The target is an IclR-type helix-turn-helix domain protein from Candidatus Diapherotrites: MDVDPSRVSFKIVVKKVERPFSHDPLDEFEWLCQTLGFLEPIDKDKTAASIFKVMLAASDKGQALTSTAIADRIGMSRTAVINHLNNLMRSGIVVRAGKYYMLRSRSMLRTIEEIQEDVERIFQKMKKTALEIDQELGVIPEPKE

The starting binder is a 63-residue minibinder: QPSPNDDHPNSWYSKETQARAYGFAIRTLEREIREAGGGSDEDLRELRSLLRQYRRLYREINQ

Modelled complex:
């Protein structure tokens, strides 16, 4: 049975985006989101940055947040917040456990490192499959340089 | 109905990340239960049921 490739549930696109001239952490956060292929260039009210700020404050108090709590704190509809949270989860910045959302890490450096580790695990699985193909075809990989 | 976790296959979240997330959710829920002195009995029962569910999931992730 053939699986339709267009039904892939997940896709990461990493884009080269020019860094902002700003040293404002929220502008830099939005640049990271754009680089991960998450935000369109026109984020009309910087909603992702607002969600990040609220979640960072909650993390300082040892609290995860529901979508309703986030919506209340930033003054937006729950539906709009959920749409942004879904995008942040696809980028790997936000994690969900049941009804609670939280930052993957309070540290953006650690977050990027963990995303890199996640991608590395995907490549390890791909290399295992590639080895199986080589074995079935009787191919011996040439040595790495 | 939302499908919040369907868009992130388990294959790219480590068990450590999942465990940290549920641990944080459990601590948050425990705080909500302590602070729910004015809540309805139905709300408290729901929160405790959810806490039991999350503790079970947390243990399963660590196995």
């Amino acid at each position: 049975m053939d699986v339709d490739p267009s039904r892939v549930s997940f896709k990461i696109v990493v884009k080269k985006v020019e860094r902002p001239f700003s040293h404002d952490p929220l502008d830099e956060f939005e640049w990271l989101c754009q680089t991960l292929g998450f935000l369109e260039p026109i984020d009309k009210d910087k909603t992702a940055a607002s969600i990040f700020k609220v979640m960072l404050a909650a993390s300082d108090k040892g609290q995860a947040l529901t979508s309703t709590a986030i919506a209340d704190r930033i003054g937006m509809s729950r539906t709009a917040v959920i749409n942004h949270l879904n995008n942040l989860m696809r980028s790997g910045i936000v994690v969900r456990a049941g009804k609670y959302y939280m930052l993957r890490s309070r540290s953006m450096l650690r977050t990027i490192e963990e995303i890199q580790e996640d991608v590395e695990r995907i490549f390890q699985k791909m290399k295992k499959t590639a080895l199986e193909i080589d074995q079935e075809l009787g191919v011996i990989p040439e040595p790495k340089e | 109905q939302p499908s919040p976790n369907d868009d992130h296959p388990n294959s790219w979240y480590s068990k450590e990340t999942q465990a940290r997330a549920y641990g944080f959710a459990i601590r948050t829920l425990e705080r909500e239960i302590r602070e729910a002195g004015g809540g309805s009995d139905e709300d408290l029962r729901e929160l405790r049921s959810l806490l039991r569910q999350y503790r079970r999931l947390y243990r399963e992730i660590n196995q």

The site centres on the target's strands, at Val94 to Ala97 and Tyr100 to Met102. Around them lie the turn at Gly98 and Lys99, a loop at Gln63 and Ala64, and a helix bearing Glu114, Asp118 and Arg121. The binder meets this surface with an N-terminal loop and two helices.

All structures are computed, and the binding changes are a model's estimates rather than measurements. Each trial mutates the reference, the best binder so far, which stays in place unless improved upon.

Trial 1 puts isoleucine in place of Pro4, glutamate in place of Arg20 and asparagine in place of Glu32. Predicted affinity decreases. The binder adopts a different pose, without the first helix's salt bridge from position 20 to the target's Glu114, where like charges might now repel. Position 32 leaves the target's Tyr100 for Met102 and Leu103, and position 4 loses the target's Arg96.

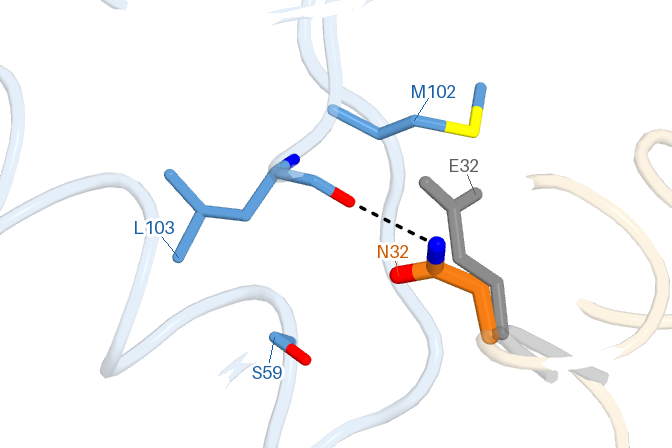
Asparagine in place of Glu32 near target Ser59, Met102 and Leu103, with the old binder laid onto the new pose (old side chain gray, new orange, target residues blue). Only one of the repeated predictions is pictured each time, with dashes for its possible hydrogen bonds; the discussion ignores those that don't recur across predictions.

Trial 2 introduces glutamate in place of Pro4, arginine in place of His8 and isoleucine in place of Phe24. The combination is predicted to be helpful and becomes the reference. Where proline only rested on the target's Arg96, Glu4 forms a salt bridge with Arg78 and hydrogen bonds with Ser67, Tyr101 and Arg96. The binder's Pro2 also settles against the target. Arg8 has no steady partner and Ile24 covers less than phenylalanine did, so the loop's new grip is a plausible, unisolated cause.

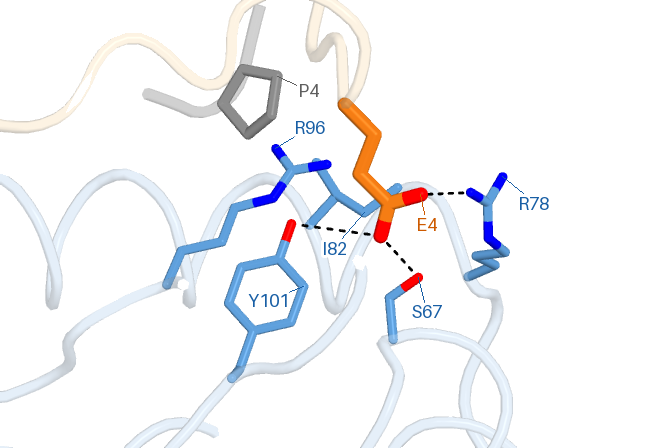
Glutamate in place of Pro4 with target Ser67, Arg78, Ile82, Arg96 and Tyr101, the old binder laid onto the new pose.

Trial 3 has lysine in place of Glu4, leucine in place of Ala21 and leucine in place of Glu32. Predicted affinity decreases sharply. No reliable pose emerges, so explanations rest on the old contacts. Lysine would bring positive charge toward the target's Arg78, Leu21 might crowd its Met102, and Leu32 cannot hydrogen-bond to its Tyr100.

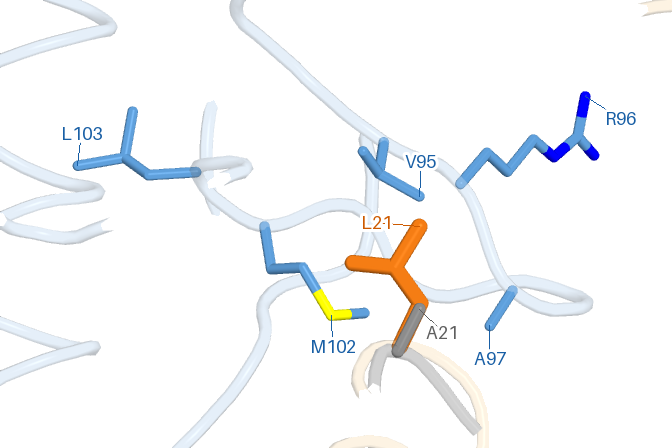
Leucine in place of Ala21 near target Val95 to Ala97, Met102 and Leu103, the variant laid onto the earlier pose.

In trial 4, threonine in place of Ile24, serine in place of Thr28 and serine in place of Tyr54 are predicted to be very harmful. Positions 24 and 28 keep their partners, including the hydrogen bond to the target's Ala64 backbone. The clearest loss is on the second helix, where Tyr54 lay against the target's Gly98 and Tyr100 and bonded to the Lys99 backbone. Serine appears too short to do either.

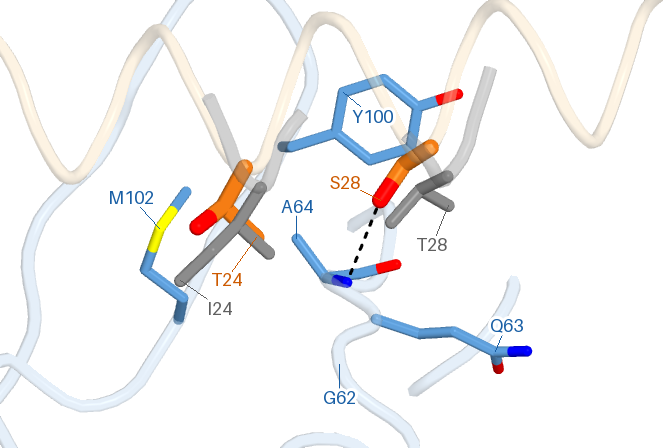
Threonine in place of Ile24 and serine in place of Thr28, with target Gly62 to Ala64, Tyr100 and Met102.

Trial 5 places tyrosine in place of Glu4, glutamine in place of Asp6 and asparagine in place of Tyr22. Predicted affinity decreases greatly. The polar network at position 4 disappears, along with Pro2's packing, while position 6 had little to lose. Asn22 only grazes the target's Ala97, which the tyrosine ring had covered. The binder's Tyr54 picks up Ala97, apparently without compensating.

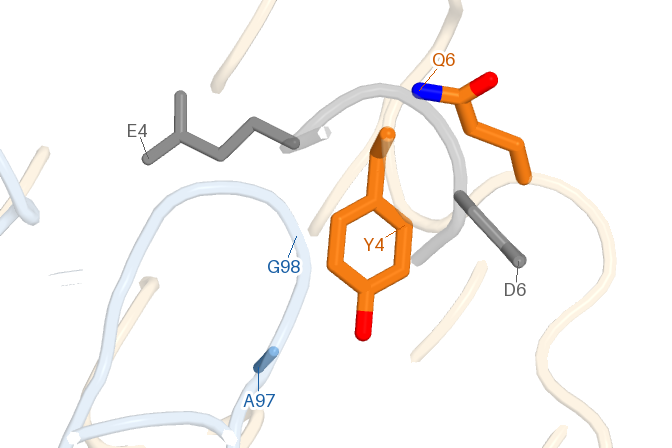
Tyrosine in place of Glu4 and glutamine in place of Asp6, with target Ala97 and Gly98, the old binder laid onto the new pose.

Trial 6 combines asparagine in place of Ser11, asparagine in place of Arg20 and isoleucine in place of Glu32. The set is predicted to be strongly harmful. The pose changes: Ile32 abandons the target's Tyr100 for Gly62, Gln63 and Met102, and Asn20 trades the target's Glu114 for Asp118 and Arg121. Position 11 loses its bond to the target's Ser9. As in trial 1, changing positions 20 and 32 together accompanies a displaced binder.

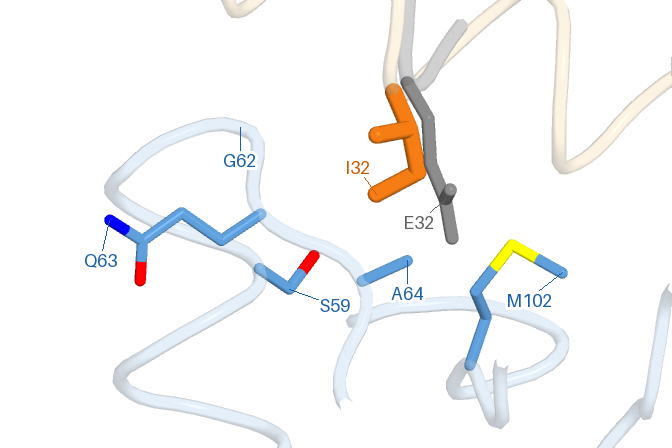
Isoleucine in place of Glu32 with target Ser59, Gly62 to Ala64 and Met102, the old binder laid onto the new pose.

With leucine in place of Asp6, phenylalanine in place of Thr28 and isoleucine in place of Tyr54, trial 7 shows a large decrease in predicted affinity. The model finds no dependable pose. Both Thr28 and Tyr54 had hydrogen-bonded to target backbone and touched its Tyr100. Neither replacement has a hydroxyl, and phenylalanine may also be too bulky.

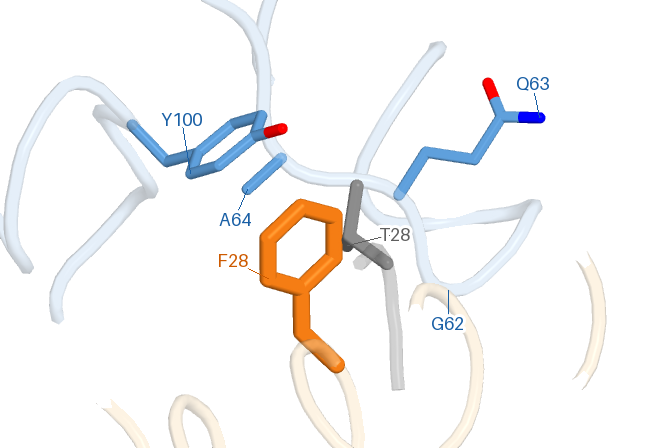
Phenylalanine in place of Thr28, with target Gly62 to Ala64 and Tyr100.

Trial 8 tests threonine in place of Ser3, alanine in place of Asp7 and glycine in place of Leu29. The mutations are predicted to be harmless. These positions touch the target faintly or not at all, before and after, so little seems to be at stake.

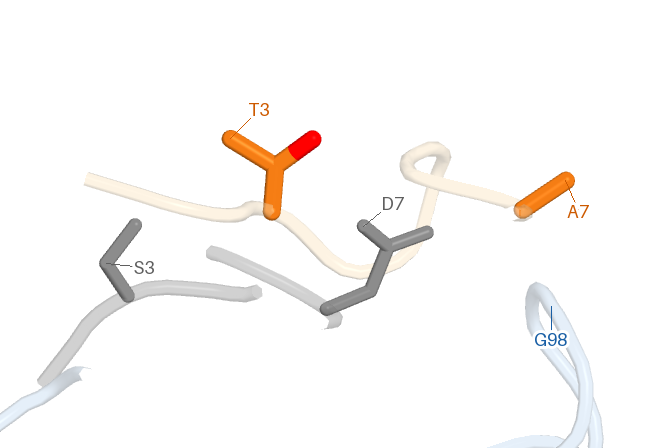
Threonine in place of Ser3 and alanine in place of Asp7, with target Gly98, the old binder laid onto the new pose.

Trial 9 brings valine in place of Pro2, aspartate in place of Asn10 and aspartate in place of Trp12. Predicted affinity is essentially unchanged. The pose shifts, Val2 keeps only the target's Ile82, and position 12 gives up its packing on the target's Phe10, Ser91, Gly92 and Asp118. The contacts do not explain why so visible a loss costs so little.

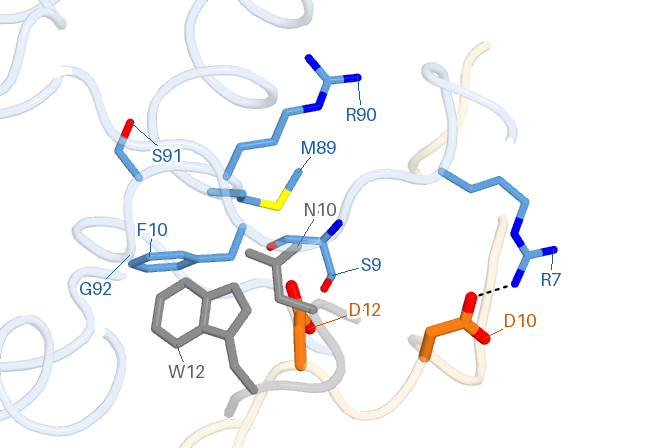
Aspartate in place of both Trp12 and Asn10, with target Arg7, Ser9, Phe10 and Met89 to Gly92.

Trial 10 uses alanine in place of Asp7, valine in place of Pro9 and isoleucine in place of Arg31. Predicted affinity increases, making this the reference. Val9 rests on the target's Ala97, a small nonpolar surface that proline left unused, while Ile31 retains contact with the target's Gln63. The binder's Ser3, Arg20 and Tyr54 gain hydrogen bonds to the target backbone at Arg96, Arg104 and Ala97, respectively, although Pro2 lets go. Closer seating along the strands may explain the gain, but no mutation is isolated.

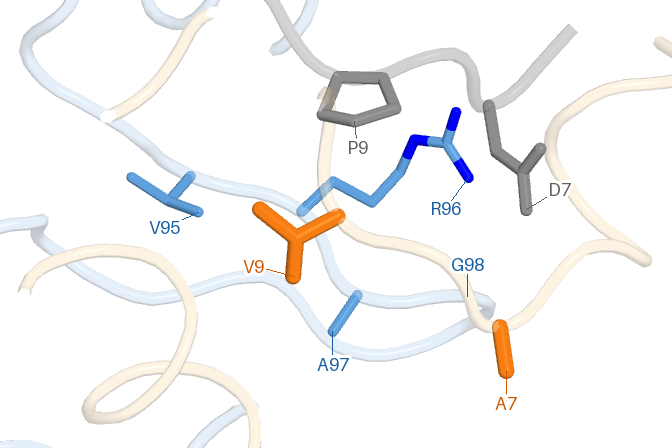
Valine in place of Pro9 and alanine in place of Asp7, with target Val95 to Gly98, the old binder laid onto the new pose.

In trial 11, aspartate in place of Asn10, leucine in place of Trp12 and alanine in place of Leu29 are predicted to be harmless. Asp10 still bonds to the target's Ser9, Leu12 still meets its Phe10, and Ala29 still reaches its Tyr100. Packing on the target's Asp118 and Ile122 is lost, while the binder's Val9 gains the target's Val95.

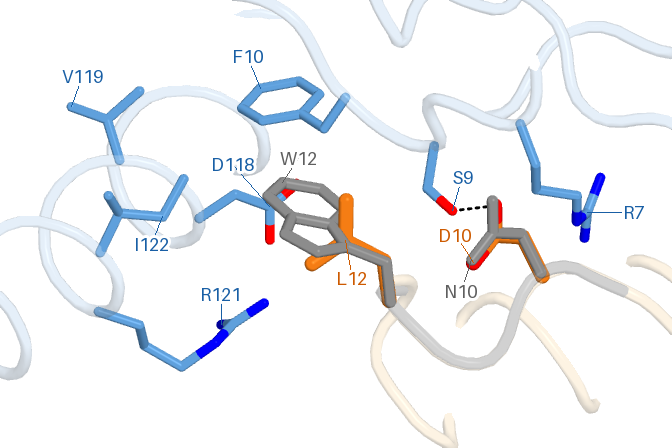
Leucine in place of Trp12 and aspartate in place of Asn10, with target Arg7, Ser9, Phe10, Asp118, Arg121 and Ile122.

Trial 12 carries valine in place of Tyr13, tyrosine in place of Ser14 and leucine in place of Glu32. It is predicted to be very harmful, and yields no convincing pose. Tyr13 had bonded to the target's Val94 backbone while lying against Val95 and Arg104. Glu32 had paired with the target's Lys99 and Tyr100. Either loss could matter, as could the added bulk at position 14.

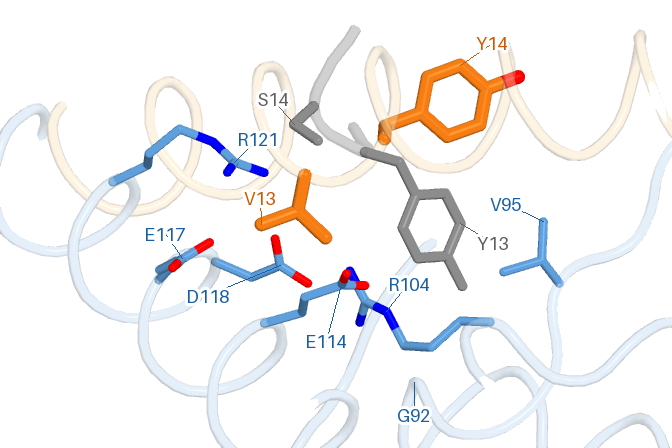
Valine in place of Tyr13 and tyrosine in place of Ser14, near target Val95, Arg104, Asp118 and Arg121, the variant laid onto the earlier pose.

For trial 13, with aspartate in place of Ser3, lysine in place of Asn10 and glutamine in place of Leu50, predicted affinity holds steady. Position 3 binds the target's Arg96 through its own backbone, which probably explains its tolerance. Gln50 replaces packing on the target's Lys99 with a hydrogen bond, and Lys10 loses the target's Ser9.

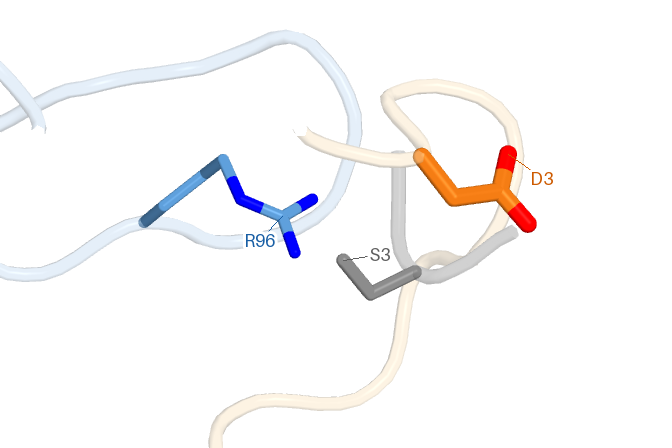
Aspartate in place of Ser3, with target Arg96.

Trial 14 joins aspartate in place of Asn10, aspartate in place of Trp12 and alanine in place of Leu29. These are predicted to be harmless. Both aspartates lack steady contacts, though the binder's Val9 gains the target's Val95 and its Thr17 bonds to the target's Glu114. With trials 9 and 11, this suggests that the tryptophan is dispensable.

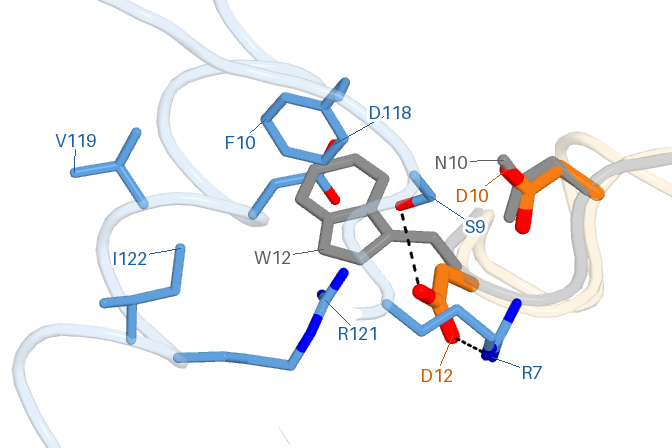
Aspartate in place of both Trp12 and Asn10, with target Arg7, Ser9, Phe10, Asp118, Arg121 and Ile122.

Trial 15 sets asparagine in place of Ser3, glutamine in place of Arg20 and valine in place of Leu50. Predicted affinity stays level. The backbone bond at position 3 survives, but the salt bridge to the target's Glu114 and the packing on its Lys99 vanish. New contacts from the binder's Pro2 and Glu4 may compensate. Arg20 thus looks replaceable, casting more suspicion on the loss of Glu32 in trials 1 and 6.

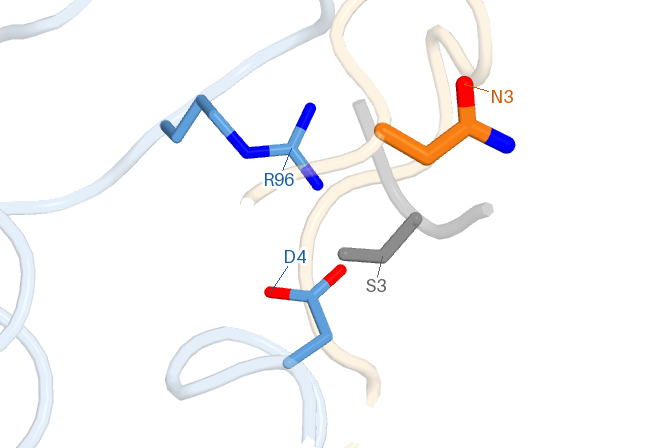
Asparagine in place of Ser3, with target Asp4 and Arg96.

Trial 16 puts leucine in place of Asn10, glutamate in place of Leu47 and valine in place of Tyr54. The combination is predicted to be harmful. Glu47 forms a salt bridge with the target's Lys99, but the binder's Glu32 loses its own. Val54 no longer reaches the target's Ala97 or Tyr100. Since position 10 has tolerated other changes, the missing tyrosine is a likely contributor.

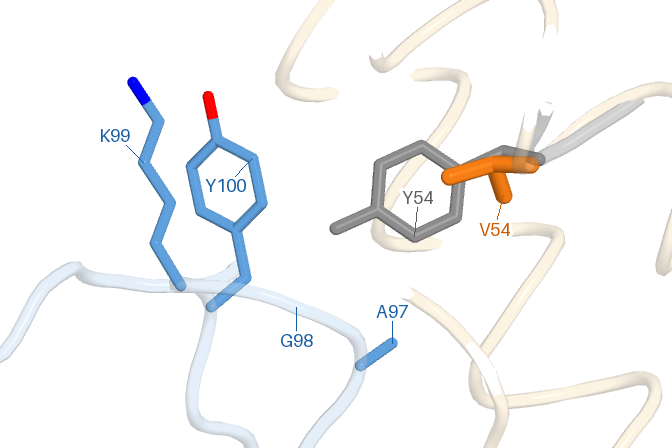
Valine in place of Tyr54, with target Ala97 to Tyr100.

The best design is that of trial 10, which also carries the mutations of trial 2. It has a confidently modelled interface and much higher predicted affinity than the start: QPSENDARVNSWYSKETQARAYGIAIRTLEIEIREAGGGSDEDLRELRSLLRQYRRLYREINQ

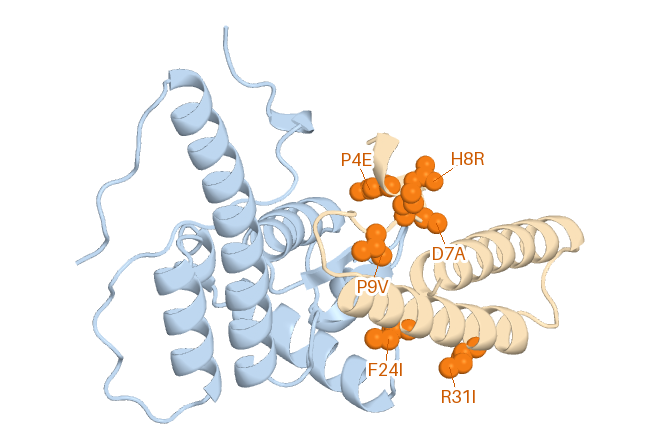
The final complex, with the target pale blue, the binder pale orange and side chains that differ from the start as orange spheres.

The predictions favor a binder that grips the target's strands around Ala97 and Tyr100. The strongest evidence supports glutamate at binder position 32, facing the target's Lys99 and Tyr100, and tyrosine at 54, combining ring packing with a bond to target backbone. Every variant lacking either fares worse, although always alongside other mutations. More tentatively, the predictions favor tyrosines at 13 and 22, a small side chain at 21, threonine at 28, and branched nonpolar residues at 9, 24 and 31. Glutamate at 4 accompanies a predicted gain, but has no steady contacts in the final model.

Binder positions 3, 10, 12, 29 and 50 appear permissive, and 20 accepts glutamine. The changes to avoid are neutral replacements for Glu32, smaller side chains at 54 and, less certainly, added bulk at 21 or 28 and lysine or tyrosine at 4.